The target was a PqqD family protein from Hoeflea.

Target sequence: MTLDPQSRFKLSDKATFRSVGDNGVILNTATGQIYSCNSTAEAFLRHMDGHRDLGETADAVCGEFDIEREVLLSDLEELLTYLQSEGVLDHIDAEH

Starting nanobody (VHH): EVQLVESGGGLVQAGGSLRLSCVASGITSSSGILAWYRQPPGNERDWVATIGKLASTYADSVKGRFTVSRDNAKNTLYLQMNSLEPEDTATYYCWDKRHSIWGQGTLVTVSS

Predicted structure:
Amino acid sequence: MTLDPQSRFKLSDKATFRSVGDNGVILNTATGQIYSCNSTAEAFLRHMDGHRDLGETADAVCGEFDIEREVLLSDLEELLTYLQSEGVLDHIDAEH
Amino acid sequence: EVQLVESGGGLVQAGGSLRLSCVASGITSSSGILAWYRQPPGNERDWVATIGKLASTYADSVKGRFTVSRDNAKNTLYLQMNSLEPEDTATYYCWDKRHSIWGQGTLVTVSS
Repeated sequence: MTLDPQSRFKLSDKATFRSVGDNGVILNTATGQIYSCNSTAEAFLRHMDGHRDLGETADAVCGEFDIEREVLLSDLEELLTYLQSEGVLDHIDAEH
Repeated sequence: EVQLVESGGGLVQAGGSLRLSCVASGITSSSGILAWYRQPPGNERDWVATIGKLASTYADSVKGRFTVSRDNAKNTLYLQMNSLEPEDTATYYCWDKRHSIWGQGTLVTVSS
């Protein structure tokens, strides 16, 4: 895992997130691209409140789903890296 | 060593459906971002759809007609293509982003 678990993330100003049933949808308002997120990703984005870091948010998702924390963190690293490269998610530097 | 093998292409009438498969073999089959691209005759390779473990997205030209999915137990990526149009004629490739590898391609021909 190349992301620091103390990293924080927020939606880009150019993106919106909506829960749709158990799943989620991200819209990039600058490009019109739509990203369909499964229930695990929806839970992560719902718990991503601007205050929790990656590790804390992953713990909240593990509270909802029967998934190993390390498996979840690996899957999230893939998701977050991708969404950041698409311009819909911003990395916030760790507090120091 | 990771390899990707596509199958399921063929000749189909406009309005028809096909399901493409991409079987991955090797150590990395359990994770990563996978994608479908297509190369129409005489043209550049165009992105079609992307799927990760947690999210998927589609090019506008196929949205609502194509569905990407994966079966992790079989290490297989699928592309369900419905309401096919002659403009969908292309060689379809699967792509593993992490390893930067392509499959060999499978030809889809849509006749009018």

None of these binders was made or assayed, so every structure and binding effect here is a prediction.

## Candidate 1: S56T

With the replacement S56T, the binder was predicted to form its complex less readily than the starting design, which stayed as the template. S56, in CDR2, had made a backbone-to-backbone hydrogen bond with target S36. Threonine can make the same bond, but this candidate could not be placed reliably on the target, so the contacts offered no explanation.

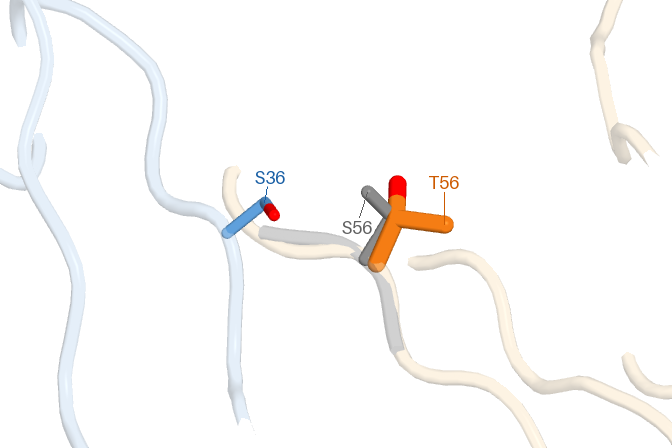
S56T beside target S36, with the old side chain in gray, the new one in orange and the target in blue. Only one of the repeated predictions is pictured each time, with dashes for its possible hydrogen bonds; the discussion ignores those that don't recur across predictions.

## Candidate 2: G52R and L54R

When G52R and L54R were introduced into CDR2, the modelled complex was weaker than the template's. Binder G52 had no steady contact, but L54 had nestled against target N38, T40, D75, L76 and L79 while pairing its backbone with that of N38. No dependable binding mode emerged with the arginines. A long, charged side chain probably suited the leucine's site poorly, although either replacement could have been responsible.

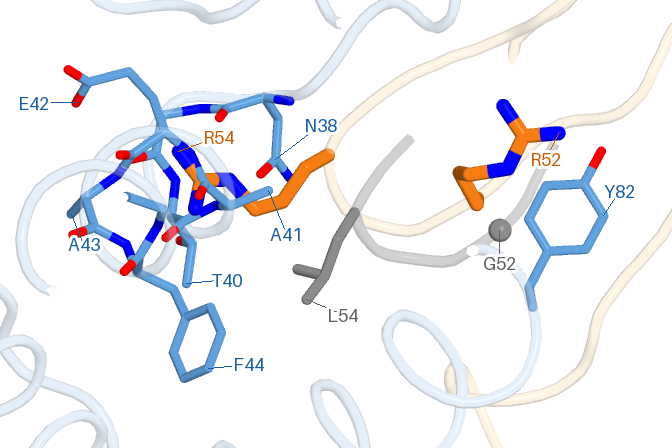
G52R and L54R laid onto the template's pose, with target N38 through L45 and Y82.

## Candidate 3: K53P

Set against the template, K53P came out worse in predicted binding. This CDR2 lysine had rested against target D75 and hydrogen-bonded through its backbone to target N38, whereas the proline version had no clear position on the target. Proline removes the positive charge and the backbone NH and restricts the loop's shape, any of which might have mattered.

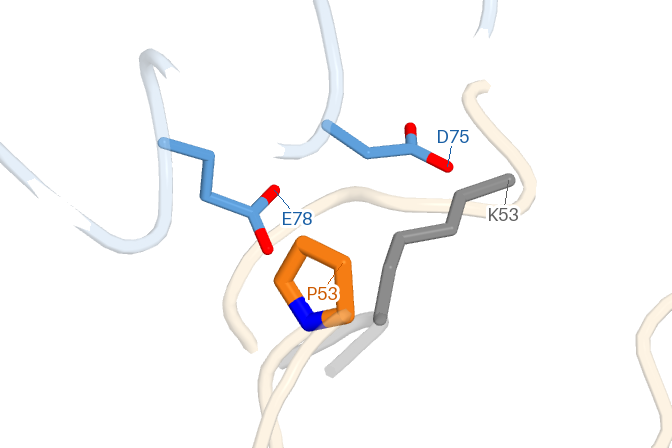
K53P overlaid on the template's pose, near target D75 and E78.

## Candidate 4: S56N

The computed effect of S56N, relative to the template, was negative for binding. The serine's link to target S36 had run through the backbone, so a larger polar side chain had no obvious way to improve it. The asparagine candidate's placement was too uncertain to show what caused the loss.

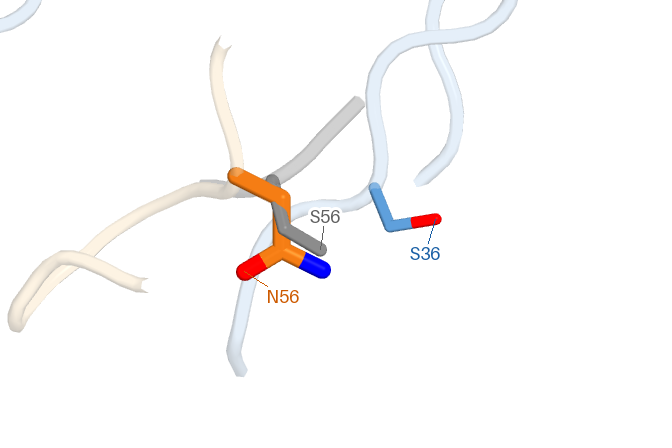
S56N next to target S36.

## Candidate 5: T57S

For T57S, predicted binding improved, and this candidate became the template. In CDR2, T57 had hydrogen-bonded to target Q33 and the backbone of I34 while leaning on Y35. Serine kept the Y35 contact but exchanged those hydrogen bonds for one to target Y82, and binder K53 gained contact with target E78. Dropping the methyl group may have let the hydroxyl turn from the target's strand toward its helix.

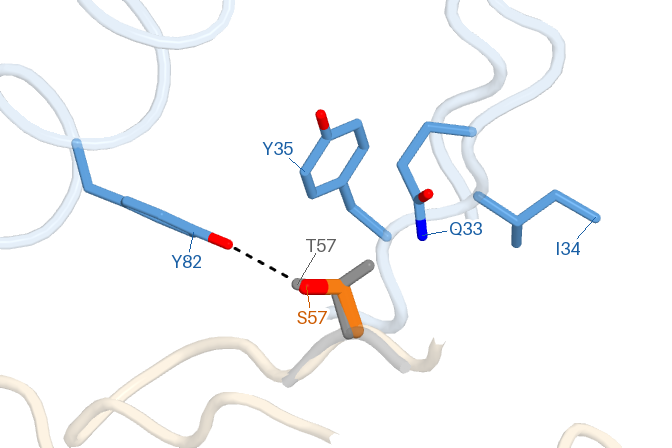
T57S among target Q33, I34, Y35 and Y82.

## Candidate 6: K53P

The thing to know about K53P, now made alongside S57, was that it greatly weakened the predicted interaction. In this template, K53 lay against target D75 and E78, formed a salt bridge with D75, and made backbone hydrogen bonds to target N38 and E78. The proline candidate found no convincing fit, plausibly because both the charge pairing and the backbone geometry were disturbed.

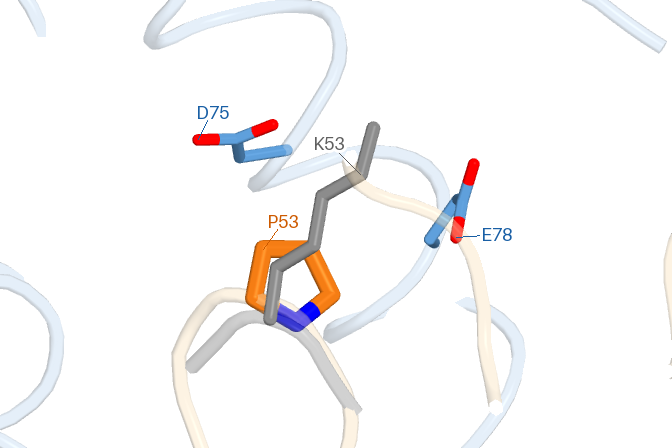
K53P with target D75 and E78.

## Candidate 7: L54S

With L54S, the binder was expected to form its complex far less readily than the template. Leucine had occupied the space between target N38 and T40 on one side and the helix bearing D75, L76 and L79 on the other. The serine version could not be positioned with confidence. A small polar group would probably have left that partly hydrophobic space unfilled.

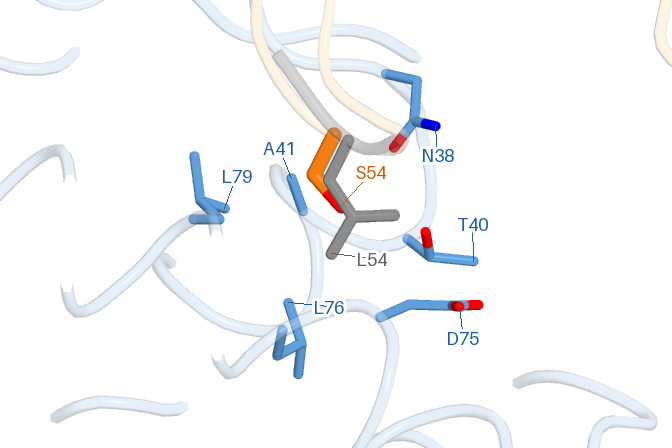
L54S surrounded by target N38, T40, A41, D75, L76 and L79.

## Candidate 8: I33H

When I33H was introduced into CDR1, the predicted complex was weaker, and the template was kept. Isoleucine had touched target E78 and Y82, and histidine did too, so the contacts alone did not explain the difference. One possibility is that an aliphatic side chain suited the tyrosine's surface better than a polar ring, which costs more to remove from water.

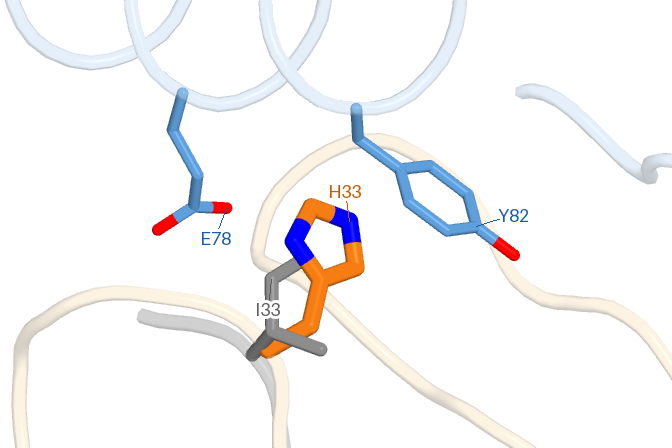
I33H beside target E78 and Y82.

## Candidate 9: L54I

Compared with the template, L54I came out far worse in predicted binding. Leucine's fit against target N38, T40, D75, L76 and L79 gave way to a complex with no reliable arrangement. Isoleucine is the same size and similarly hydrophobic, but it branches closer to the backbone. That suggested the site depended on shape as well as hydrophobicity.

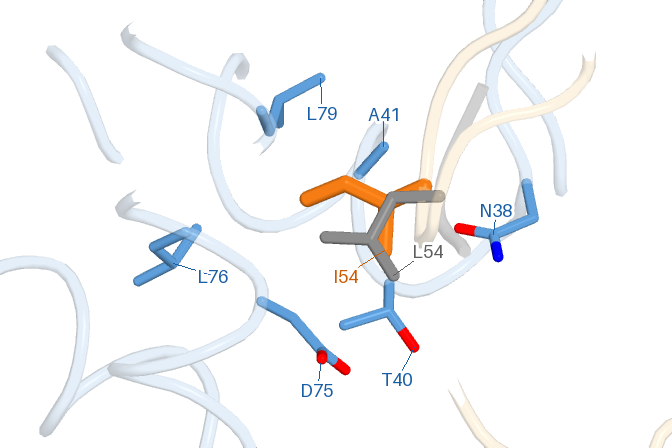
L54I amid target N38, T40, A41, D75, L76 and L79.

## Candidate 10: S31N and G52I

The computed outcome of S31N with G52I was positive for binding, and both went into the template. In CDR1, S31 had lacked a steady partner, while N31 hydrogen-bonded to target S74. In CDR2, G52 had only grazed target E78, while I52 lay across E78, L79 and Y82. Binder G32 also gained a backbone hydrogen bond to target E78, and binder I33 lost its contact there. Covering more of the helix was a plausible source of the gain, but neither replacement was tried alone.

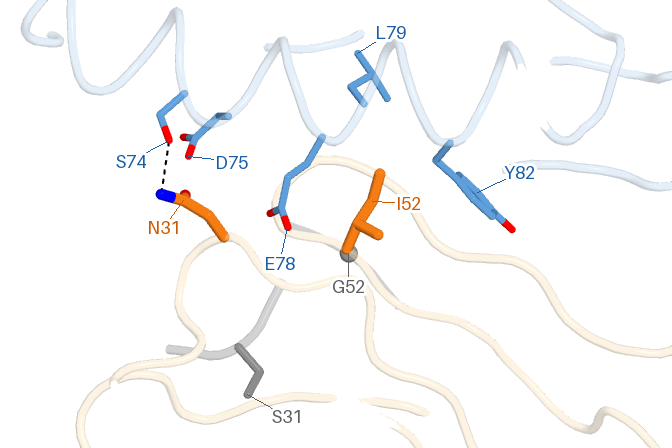
S31N and G52I along target S74, D75, E78, L79 and Y82.

## Candidate 11: T50G and L54N

For T50G with L54N, predicted binding deteriorated sharply relative to the template. Binder T50, in CDR2, had rested on target Y82, and L54 had contacted target N38, T40, D75 and L79. The pair yielded no trustworthy model of the complex. Glycine removed a side chain and asparagine put a polar amide in the leucine's place, so both could have cost packing.

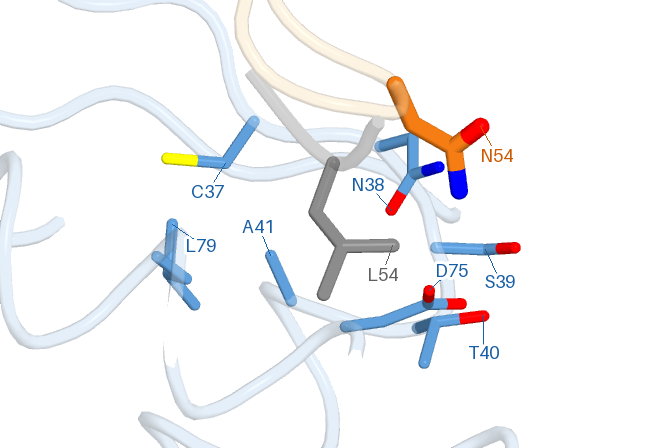
L54N superimposed on the template's pose, with target C37 through A41, D75 and L79.

## Candidate 12: I33L

The point about I33L was that it strengthened the modelled interaction, so it joined the template. Both the old and new CDR1 side chains sat against target Y82, and no new contact accounted for the gain. Leucine may simply have presented its hydrophobic surface to the ring at a better angle.

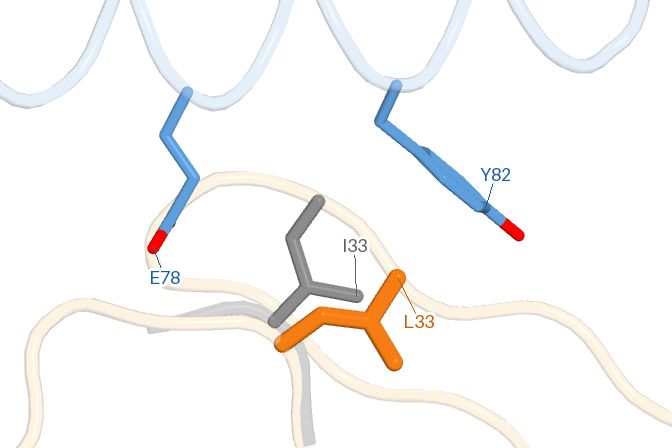
I33L near target E78 and Y82.

## Candidate 13: K53I

Once the binder carried K53I, its complex was predicted to form far less readily than the template's. Isoleucine preserved both the contact with target D75 and the backbone hydrogen bond to target E78. The likeliest difference was therefore electrostatic: a positive side chain beside those acidic residues had become a hydrophobic one. Proline had removed the same charge.

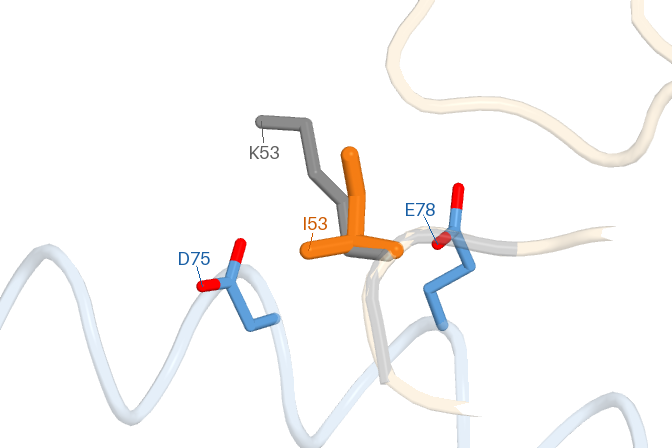
K53I alongside target D75 and E78.

## Candidate 14: T50S

When T50S was introduced, the computed complex was weaker than the template's. Threonine had sat against target Y82, but serine scarcely reached it, and binder Y58 lost its backbone hydrogen bond to target Q33. The methyl group that had been dispensable at binder position 57 seemed to provide useful packing here.

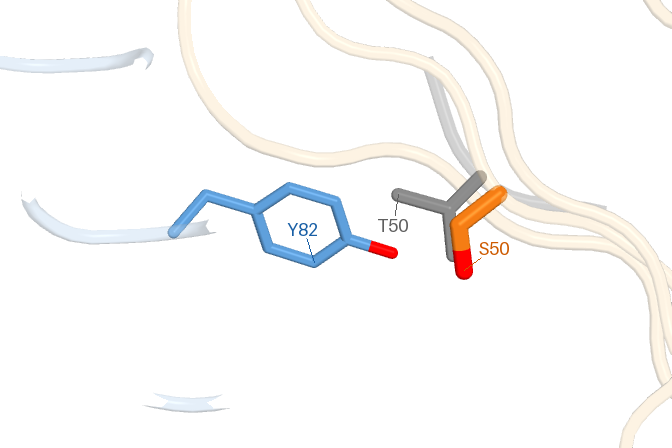
T50S next to target Y82.

## Candidate 15: N31Y and S57D

Against the template, N31Y with S57D was far worse in predicted binding. Binder N31 only brushed target E78 in this template, and tyrosine made fuller contact. D57 kept the serine's contact with target Y35 and its hydrogen bond to Y82, but brought a negative charge close to target E86. Repulsion was a reasonable suspect, though the tyrosine's share could not be separated out.

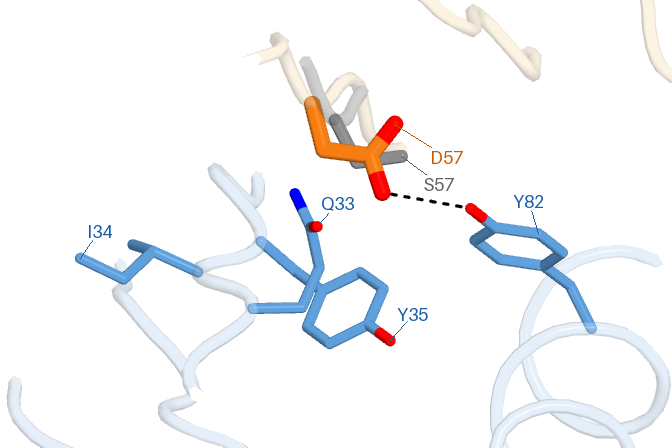
S57D with target Q33, I34, Y35 and Y82.

## Candidate 16: N31R

The computed result for N31R was essentially flat for binding, so the template kept its asparagine. Where N31 had made glancing contact with target E78, arginine hydrogen-bonded to target S74. A bond at the edge of an interface competes with water, and this one may only have repaid the cost of holding a flexible side chain still.

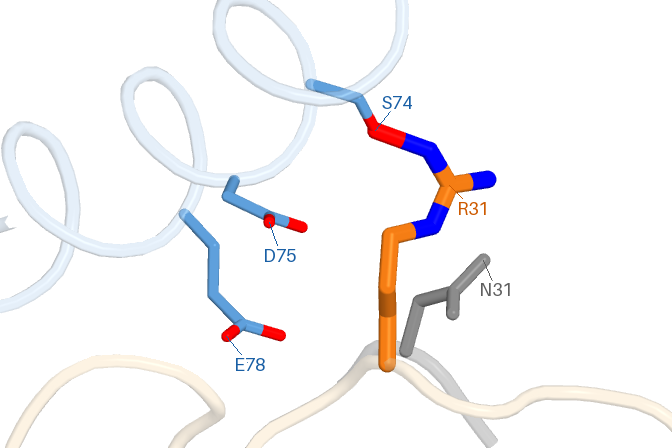
N31R near target S74, D75 and E78.

## Candidate 17: L54W and S57I

For L54W with S57I, expected binding fell far below the template's. Binder L54 had fitted between target N38, T40 and the D75 to L79 stretch of helix, while S57 had touched target Y35 and hydrogen-bonded to Y82. The new candidate had no well-defined orientation on the target. Tryptophan may have been too bulky, and isoleucine lacked the serine's hydroxyl, but their effects could not be told apart.

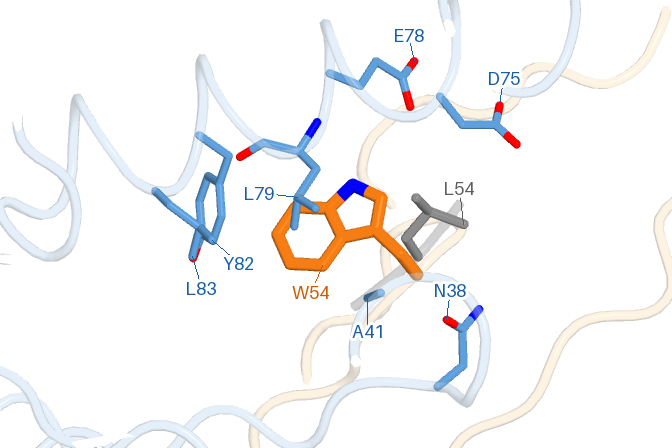
L54W among target N38, A41, D75, E78, L79, Y82 and L83.

## Candidate 18: S56T

The thing to know about S56T on this template was that it left the predicted interaction about the same, and serine was retained. Threonine kept the backbone pairing with target S36, and binder L54 picked up contact with target A41. The same replacement had hurt the starting design, so the improved interface had perhaps become more tolerant.

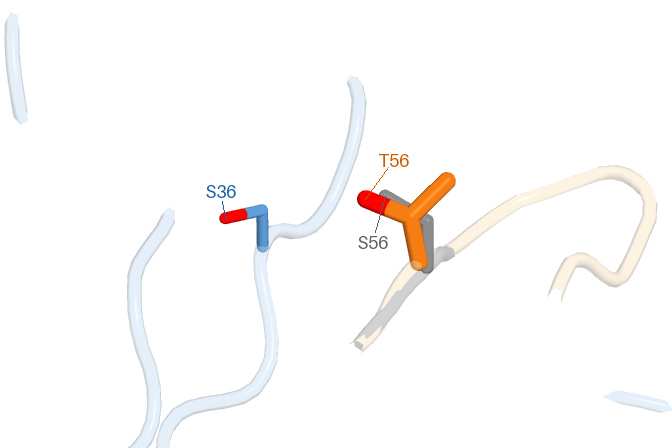
S56T adjacent to target S36.

## What the predictions favored

The best design carried S31N, I33L, G52I and T57S. It was predicted to bind far better than the starting nanobody, with a confidently modelled interface.

Final sequence: EVQLVESGGGLVQAGGSLRLSCVASGITSSNGLLAWYRQPPGNERDWVATIIKLASSYADSVKGRFTVSRDNAKNTLYLQMNSLEPEDTATYYCWDKRHSIWGQGTLVTVSS

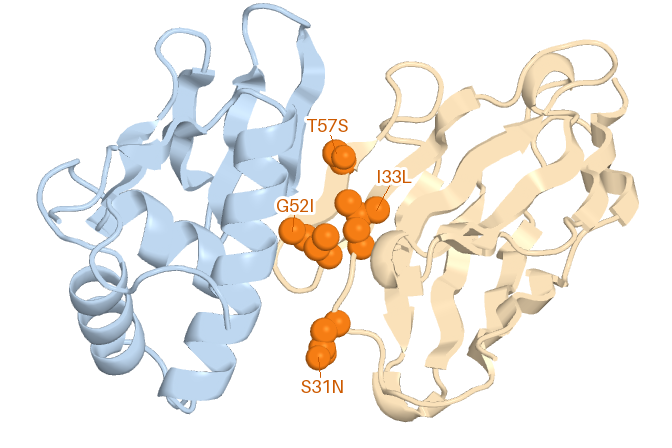
The whole final complex, with the target in pale blue, the binder in pale orange and the side chains that differ from the start as orange spheres.

CDR2 carried most of the modelled interface. The backbones of binder L54, S56 and Y58 hydrogen-bonded to target N38, S36 and Q33, respectively, supported by binder A55 against target C37 and framework W47 against target Q33. Along this stretch, the predictions favored leucine at binder position 54 over every alternative tried, and a small hydroxyl-bearing side chain at 57 to reach target Y82. Position 56 suited serine, with threonine tolerated only in the improved background.

On the target's helix, the predictions favored nonpolar packing around Y82, supplied by binder L33, T50 and I52, although I52's benefit was seen only together with N31. The acidic target residues D75 and E78 were best matched by lysine at binder position 53, with backbone hydrogen bonds to E78 from binder G32 and K53. Binder position 31 accepted asparagine or arginine about equally.

The binder changes to avoid, by these predictions, were shrinking or rebranching L54, replacing K53 with proline or isoleucine, trimming T50, and placing histidine at 33 or asparagine at 56. Arginine at 52, tyrosine at 31, arginine, asparagine or tryptophan at 54, and aspartate or isoleucine at 57 also looked unfavorable, though that evidence came only from paired replacements.